The target is a LysR family transcriptional regulator from Psychrobacter: MLDELIKIDIKTLRSFMAIVECQGVTAAQSRLNVTTSVISGHLTHLEDRLGMTLCHRGRAGFKLTEDGAAVYEACLSFTEAVASFQHQLHYIRQLDSVRGGHIRLCLIDQMPTLFL

The starting nanobody, numbered sequentially along its chain: QVQLVESGGGPVEAGGSLRLSCAASGRNINLYAFAWFRQAPGKEREFLSVLRWSDGSTSIADSVKGRFTMSRDPAKITVYLQMNGLKPEDTAVYYCAAALGLVDRDNYDSKTFRDWGQGTQVTVSS

This is the structural model for those sequences.
């Protein structure tokens, strides 16, 4: 499972989510602080990897395909799961700080257990 | 992904009026379209109306055009269905639903809406 996740380039997911939330590649540029060329490349790479077309330009501007809407909803679920995981790690770090950092030292490197 | 809670249903006499409410919560509400459906016993869910949150634009099914109106209150993050001239055949469970509003759709099929409320019963007595 994690090996499959490592194959997904998170930058391309981040760019796609920004395109949707800002409703266009040009609009996403300031949010991501990269060129439209970079953002368009990320979208193309993601589409190639998924074998899907996610976006197109319609007469009323930026539009999603049905696949694009489904992938965006999956991205929302993914970010919620990551946020939950990060919250659990922050809670563990707070417990480690209360216990004087013992857990952190055991997980990160082989420093002496004397800390702080 | 949007949580939806309907309210305002209940019994009403034929010719009467009701206003249904659907309170929405979640992130990125402005990307969503909100719809009203209804389901009478033994029937398929029927599309009634849709509102795109970003600009408030609406579309109403021909079957209820002139009697039903959809609107929103941006401050309360709520959509409404105003139902006038109610008939016994309007008796159904009324559902609020949400989908991403950036997709061009010619038809509003219940299968394209991913977030649903639990529904509110409307009963029109003759």
């Amino acid at each position: 499972m994690l090996d499959e996740l490592i194959k997904i380039d998170i930058k391309t997911l981040r760019s796609f989510m920004a395109i949707v939330e800002c409703q266009g590649v040009t609009a996403a540029q300031s949010r991501l602080n990269v060129t439209t060329s970079v953002i368009s490349g990320h979208l193309t790479h993601l589409e190639d990897r998924l074998g899907m077309t996610l976006c197109h330009r319609g007469r009323a501007g930026f539009k999603l395909t049905e696949d694009g809407a489904a992938v965006y909803e999956a991205c929302l679920s993914f970010t919620e799961a990551v946020a939950s995981f990060q919250h659990q790690l922050h809670y563990i770090r707070q417990l480690d700080s209360v216990r004087g950092g013992h857990i952190r030292l055991c997980l990160i490197d082989q420093m002496p257990t004397l800390f702080l | 992904q949007v949580q939806l809670v309907e309210s305002g249903g209940g019994p009403v006499e034929a010719g009467g009026s009701l206003r249904l409410s659907c309170a929405a919560s979640g992130r990125n509400i402005n990307l969503y379209a909100f719809a009203w459906f209804r389901q009478a016993p033994g029937k398929e869910r029927e599309f009634l109306s849709v509102l795109r949150w970003s600009d408030g634009s609406t579309s109403i099914a021909d079957s209820v055009k002139g009697r039903f109106t959809m609107s929103r209150d941006p401050a309360k993050i709520t959509v409404y269905l105003q139902m006038n001239g109610l008939k016994p055949e309007d008796t159904a469970v009324y559902y609020c639903a949400a989908a991403l509003g950036l997709v061009d759709r010619d038809n509003y099929d219940s299968k394209t809406f991913r977030d649903w409320g639990q529904g509110t019963q409307v009963t029109v007595s003759s």

All structures and effects on binding described here are predicted by computation, and none is measured in a laboratory.

Trial 1. With the starting nanobody as the parent, what does Leu102→Gly/Asp104→Glu/Thr112→Ile in CDR3 do?

Prediction: The variant is less likely to bind, by the model, and the parent stays. In the parent, Leu102 rests against target Gln23, Phe62 and Leu64, Asp104 forms a salt bridge with target Lys63, and Thr112 grazes target Glu66. The variant cannot be placed reliably. Glycine may remove packing and loosen the loop, but its effect is not isolated.

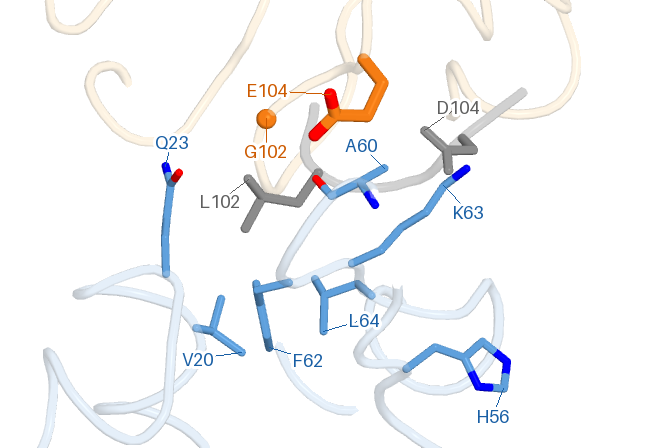
Leu102→Gly/Asp104→Glu near target Gln23, Phe62, Lys63 and Leu64, with old side chains gray, new ones orange and target residues blue. These views use one predicted model apiece and draw its polar contacts as dashes; some don't hold up in repeat predictions, and the text doesn't count them.

Trial 2. What follows from Asp115→Tyr, at the end of CDR3?

Prediction: This substitution is predicted to be beneficial, and the variant becomes the parent. Asp115 holds a negative charge close to Glu73, on a target helix. Tyrosine instead hydrogen-bonds to that glutamate and lies against it, probably turning repulsion into attraction. The gain comes even though binder Gln1 loses its hydrogen bonds to target Ser77 and the Glu73 backbone.

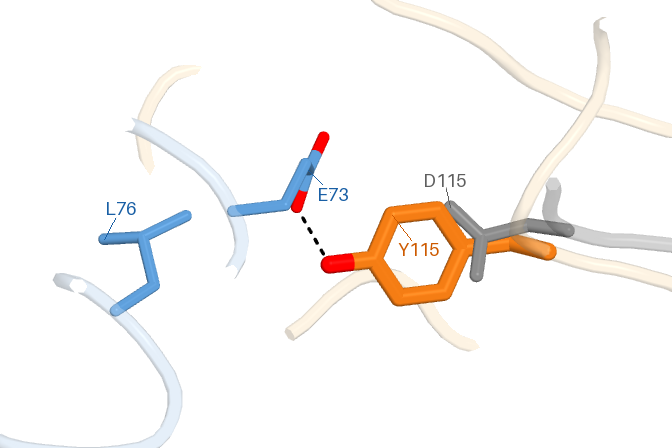
Asp115→Tyr beside target Glu73 and Leu76.

Trial 3. How does Asn28→Gly/Tyr32→Thr/Val103→Leu, spanning CDR1 and CDR3, fare?

Prediction: By the model, it is far less likely to bind, and it is dropped. The parent's Asn28 hydrogen-bonds to target Glu21 and Tyr72, its Tyr32 to target Glu73, and its Val103 sits against target Leu64, Thr65 and Glu66. No dependable arrangement emerges for the variant, so lost CDR1 bonds and crowding by leucine both remain possible causes.

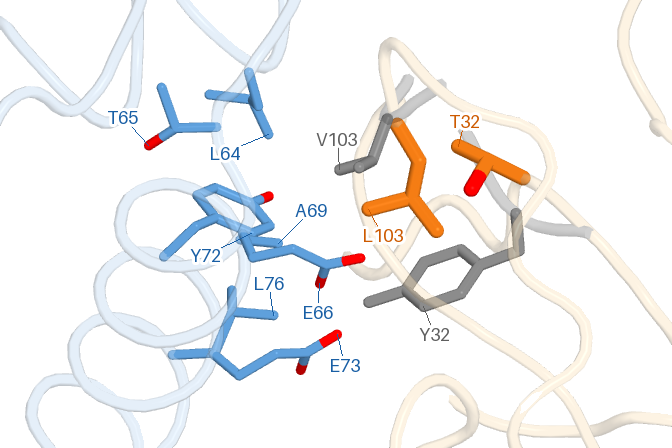
Tyr32→Thr/Val103→Leu laid onto the parent's pose, near target Leu64, Thr65, Glu66 and Glu73.

Trial 4. What happens with Leu102→Asn/Asp104→Glu in CDR3?

Prediction: The pair is predicted to be beneficial and is carried forward. Asn102 keeps leucine's backbone hydrogen bond with target Leu64 and adds bonds to target Gln23 and the Phe62 backbone. Glu104 gives up aspartate's salt bridge with target Lys63 but still touches it, and pairs backbone to backbone with target Leu64. This target strand seems to suit polar partners, though neither substitution is tested alone.

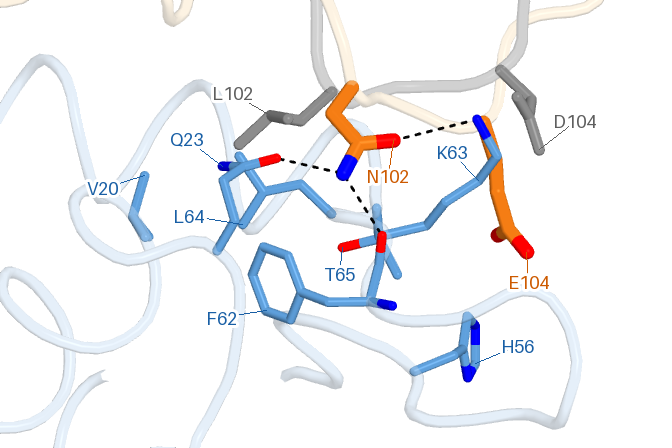
Leu102→Asn/Asp104→Glu alongside target Gln23, Phe62, Lys63 and Leu64.

Trial 5. What is the effect of Leu31→Phe/Leu100→Tyr, which puts aromatic rings in CDR1 and CDR3?

Prediction: The computed effect is strongly deleterious, so the parent stands. Binder Leu31 lies against target Glu21 and Gln23, and binder Leu100 against the target helix at Ala69, Tyr72 and Glu73. The rings may be too bulky for these sites, but the variant's placement is too uncertain to tell.

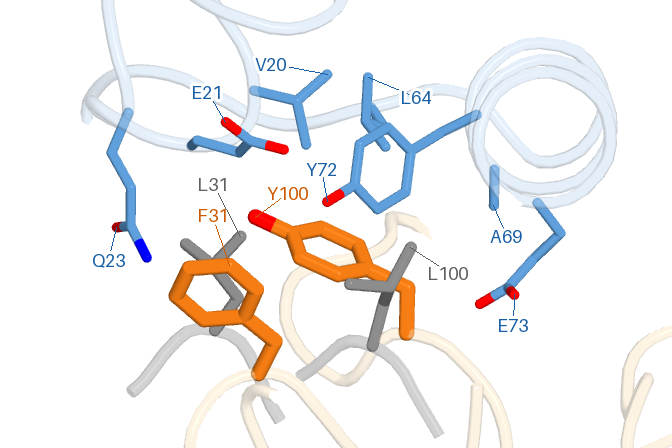
Leu31→Phe/Leu100→Tyr among target Glu21, Gln23, Ala69 and Tyr72.

Trial 6. How does the CDR3 combination Asn102→Ile/Asp109→Pro/Tyr115→Asp compare with the parent?

Prediction: It is much less likely to bind, by the model, and is set aside. With no trustworthy structure, the reasons are inferred. Isoleucine cannot make Asn102's side-chain hydrogen bonds, and aspartate replaces Tyr115's bond to target Glu73 with a like charge. Binder Asp109 has no lasting target contact, though proline could reshape the loop.

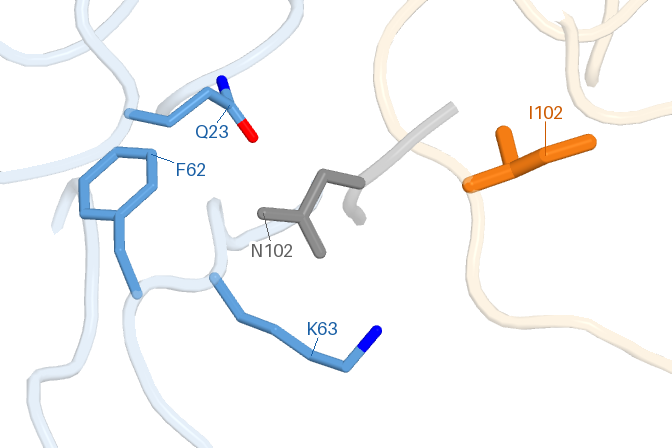
Asn102→Ile laid onto the parent's pose, near target Gln23, Phe62 and Lys63.

Trial 7. What does Tyr115→Asp do on its own?

Prediction: The reversal is predicted to be deleterious, and tyrosine stays. The hydrogen bond and packing against target Glu73 give way to neighboring negative charges, mirroring trial 2. The loss is smaller than in trial 6, suggesting that the other substitutions there add a cost.

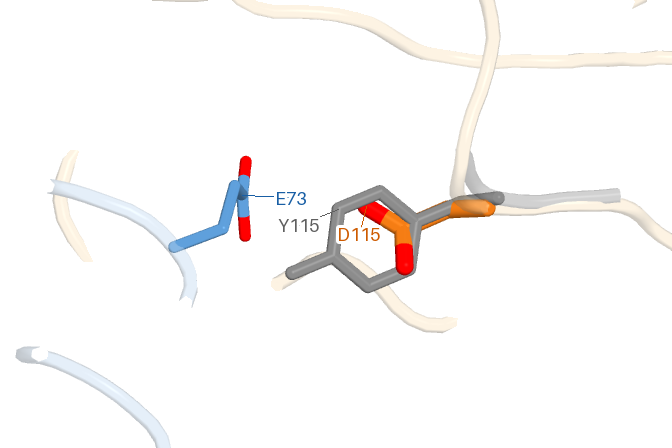
Tyr115→Asp next to target Glu73.

Trial 8. What comes of Gly101→Ala/Thr112→Ile/Arg114→Tyr in CDR3?

Prediction: This variant is more likely to bind, by the model, and takes over as the parent. Ile112 leans on target Glu66, where threonine has no steady hold. Tyr114 keeps arginine's packing against target Glu73 without the salt bridge, and binder position 101 still makes no consistent contact. Elsewhere, binder Tyr32 gains packing against target Glu73, binder Asn28 stops resting on target Glu21, and binder Arg52 is no longer near the like charge of target Lys63. Better packing along the helix may explain the gain, but no single substitution can be credited.

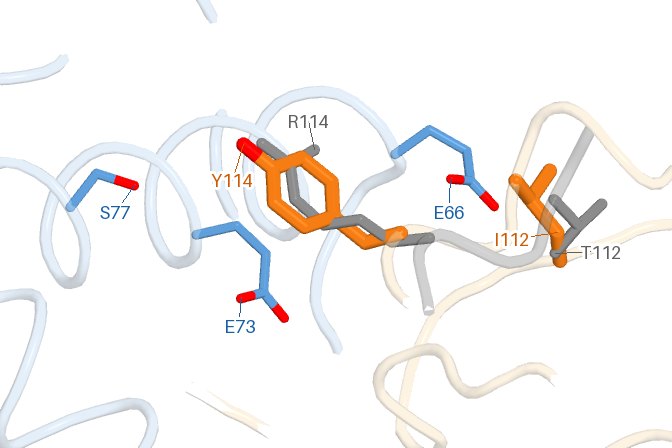
Thr112→Ile/Arg114→Tyr with target Glu66, Glu73 and Ser77.

Trial 9. How does the nanobody respond to Tyr32→Asn in CDR1?

Prediction: The substitution is predicted to be strongly deleterious and is not kept. Tyr32 both hydrogen-bonds to target Glu73 and presses against it, whereas the variant finds no convincing position on the target. Asparagine can also form hydrogen bonds, so tyrosine's reach and ring surface probably matter. That would also fit the threonine variant in trial 3.

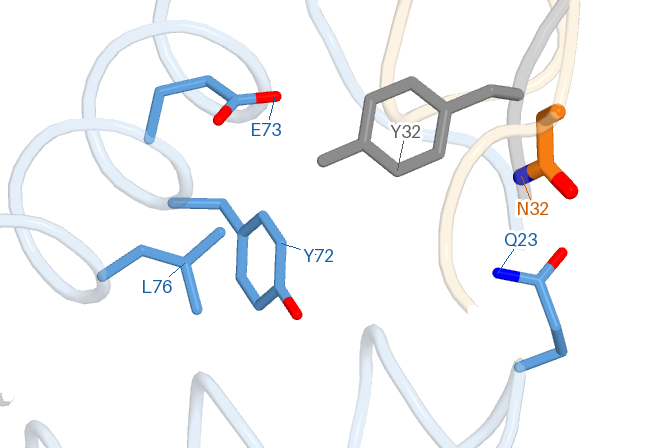
Tyr32→Asn laid onto the parent's pose, near target Tyr72, Glu73 and Leu76.

Trial 10. What results from Leu100→Glu/Tyr114→His in CDR3?

Prediction: Binding becomes far less likely, by the model, and the parent is retained. Its Leu100 covers target Ala69 and Tyr72, and its Tyr114 meets target Glu73. The variant's contacts are uncertain. Glutamate would plausibly bury a charge beside an already acidic helix, although the smaller histidine ring may also contribute.

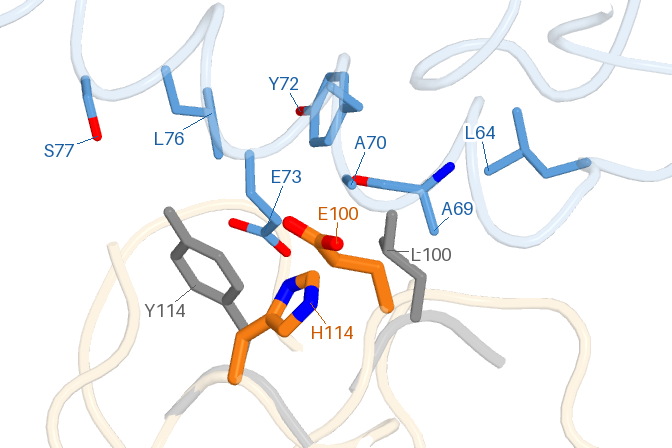
Leu100→Glu/Tyr114→His laid onto the parent's pose, near target Ala69, Tyr72 and Glu73.

Trial 11. What does Leu31→Val in CDR1 change?

Prediction: Valine is predicted to be deleterious, so leucine remains. Both side chains touch target Glu21 and Gln23. Binder Asn28 gains a hydrogen bond and packing with target Glu21, while binder Ile112 loses touch with target Glu66. These mixed changes do not clearly explain the result.

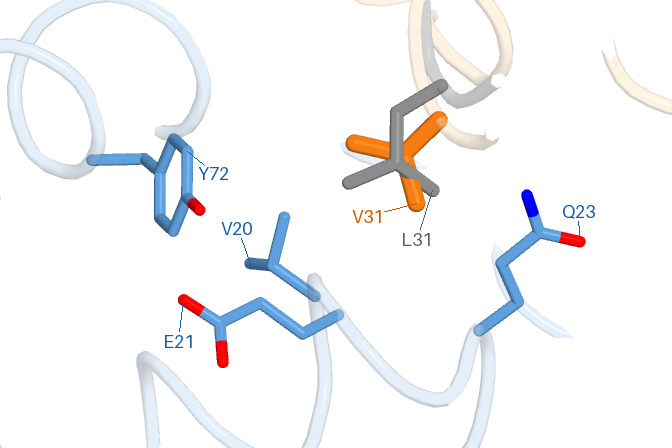
Leu31→Val beside target Val20, Glu21, Gln23 and Tyr72.

Trial 12. What happens when Arg105→Glu reverses a charge in CDR3?

Prediction: The nanobody is less likely to bind, by the model, and arginine stays. Arg105 lies along target Glu66 and forms a salt bridge with it, whereas glutamate makes no stable contact. Binder Glu104 also loses its packing against target Lys63, though binder Leu100 now reaches target Leu64. The lost charge pairing is the likeliest cause.

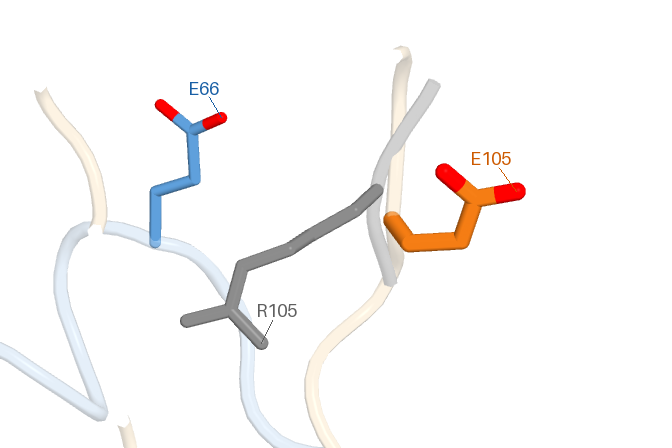
Arg105→Glu near target Glu66.

Trial 13. How does Leu31→Val/Leu100→Val/Ile112→Phe, across CDR1 and CDR3, turn out?

Prediction: The set is predicted to be strongly deleterious and is discarded. Val31 loses leucine's hold on target Glu21 and Gln23, Val100 keeps target Tyr72 but not Ala69, and Phe112 lacks isoleucine's contact with target Glu66. Binder Asn102 also loses its bonds to target Gln23 and Phe62. All the new residues are hydrophobic, so size and shape appear to matter too.

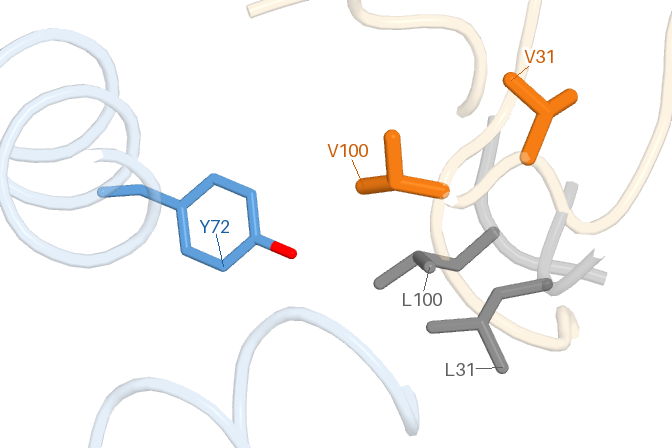
Leu31→Val/Leu100→Val with target Tyr72, the parent laid onto the variant's pose.

Trial 14. What is the outcome of Arg27→Asn/Ile112→Arg, in CDR1 and CDR3?

Prediction: The pair is predicted to be neutral, leaving the parent in place. Binder position 27 has no regular target contact either way. Arg112 keeps isoleucine's packing against target Glu66 and adds a salt bridge, but binder Arg105 stops packing there. The arginines may compete for the same partner, offsetting the new bridge.

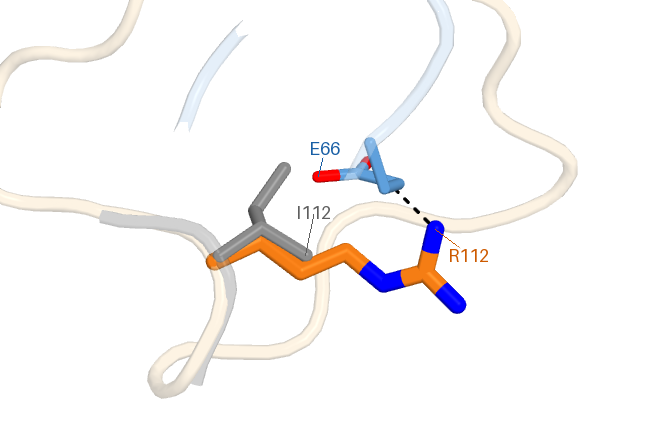
Ile112→Arg beside target Glu66.

Trial 15. What does Leu100→Phe/Arg105→Lys do in CDR3?

Prediction: The model makes this variant much less likely to bind, and it is not adopted. Phe100 keeps target Tyr72 and trades Ala69 for Val20 and Leu64. Lys105, although positive, does not maintain arginine's salt bridge with target Glu66, and binder Gln1 loses a hydrogen bond to target Glu80. Either substitution could be responsible.

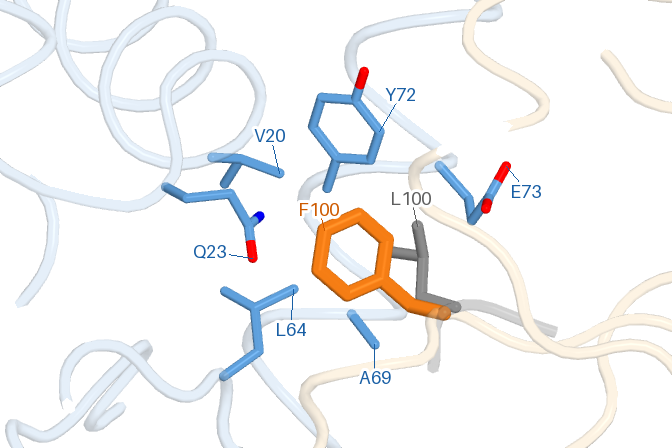
Leu100→Phe among target Val20, Leu64, Ala69 and Tyr72.

Trial 16. How does Tyr32→Lys/Val103→Met/Glu104→Trp, in CDR1 and CDR3, affect the design?

Prediction: A strongly deleterious effect is predicted, and the parent holds. Its Tyr32 engages target Glu73, its Val103 fits against target Leu64 through Glu66, and its Glu104 hydrogen-bonds to target His56. The variant yields no credible complex. Losing the tyrosine ring could suffice, given trial 9, but the bulkier CDR3 residues may also interfere.

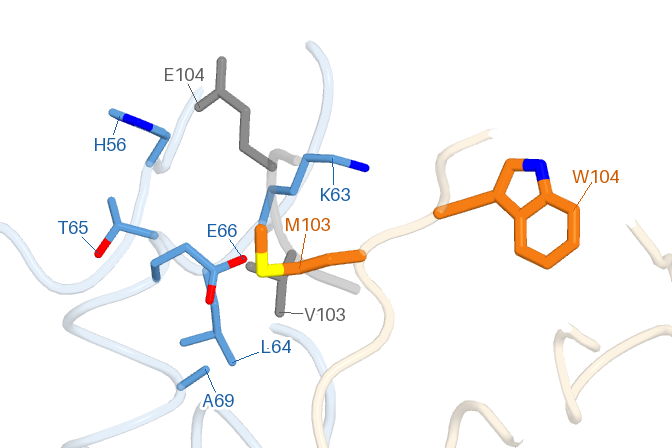
Val103→Met/Glu104→Trp laid onto the parent's pose, near target His56, Lys63, Leu64 and Glu66.

Trial 17. What follows from Leu100→Val/Glu104→Trp in CDR3?

Prediction: By the model, the variant is far less likely to bind, so the parent continues. Val100 retains target Tyr72 but exchanges Ala69 for Leu64. Trp104 keeps the backbone bond with target Leu64, yet only rests against target His56 where glutamate forms a hydrogen bond. Binder Asn102 loses its bond to target Gln23, and binder Tyr32 its packing against target Glu73, suggesting that the disturbance spreads.

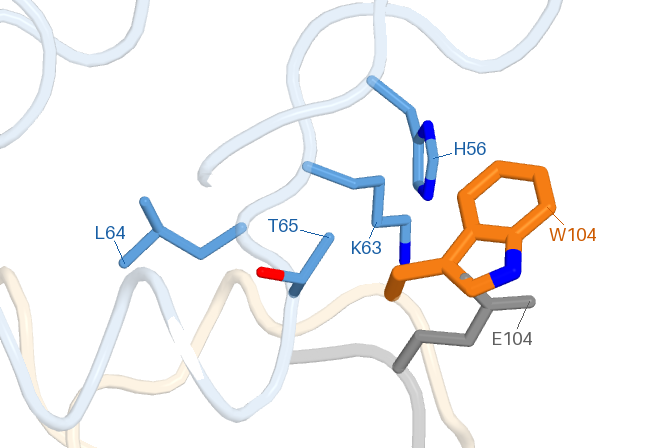
Glu104→Trp alongside target His56, Lys63, Leu64 and Thr65.

Trial 18. What is the effect of Ala101→Pro/Asp109→Pro/Tyr114→Arg in CDR3?

Prediction: Together they are predicted to be strongly deleterious, and none is kept. Of the parent's residues here, only Tyr114 steadily touches the target, at Glu73. The variant has no reliable placement. Because earlier parents accommodate Arg114, backbone restriction by the prolines is a plausible but unproven cause.

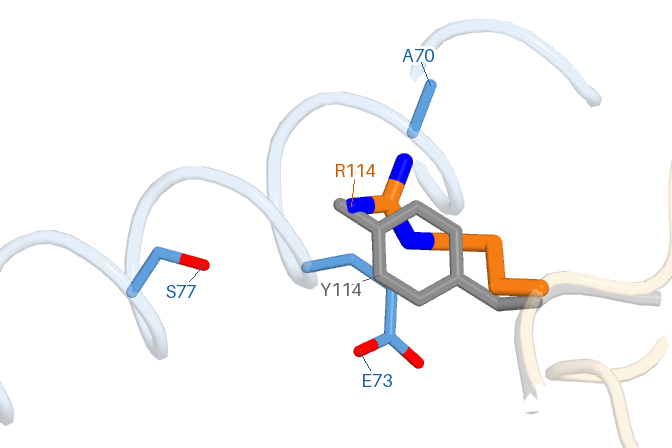
Tyr114→Arg near target Ala70, Glu73 and Ser77.

The best design overall comes from trial 8 and carries Gly101→Ala/Leu102→Asn/Asp104→Glu/Thr112→Ile/Arg114→Tyr/Asp115→Tyr. By the model, it is far more likely to bind than the starting nanobody, and its interface is predicted with moderate confidence.

Its sequence: QVQLVESGGGPVEAGGSLRLSCAASGRNINLYAFAWFRQAPGKEREFLSVLRWSDGSTSIADSVKGRFTMSRDPAKITVYLQMNGLKPEDTAVYYCAAALANVERDNYDSKIFYYWGQGTQVTVSS

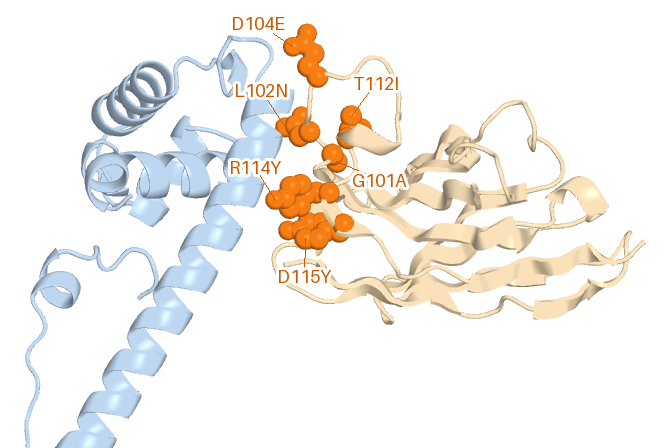
The whole final complex, with the target pale blue, the binder pale orange and side chains that differ from the start as orange spheres.

Along the target's acidic helix, the predictions favor binder tyrosines at 32 and 115 that hydrogen-bond to and cover target Glu73, and an arginine at 105 paired with target Glu66. They also favor leucine over valine at binder position 31, against target Glu21 and Gln23. Single substitutions support each of these choices.

Evidence for the other positions comes only from combinations. There the predictions favor binder Leu100 against target Ala69 and Tyr72, and a compact Val103 between polar Asn102 and Glu104, which hydrogen-bond to the target's Phe62 to Leu64 strand and to its Gln23 and His56. Binder Ile112 and Tyr114 supply packing against target Glu66 and Glu73, with arginine apparently tolerated at 112.

The predictions disfavor acidic side chains facing target Glu66 or Glu73, and loss of the ring at binder position 32. With less certainty about the cause, they also disfavor resizing or charging binder Leu100, tryptophan at 104, and prolines at 101 or 109.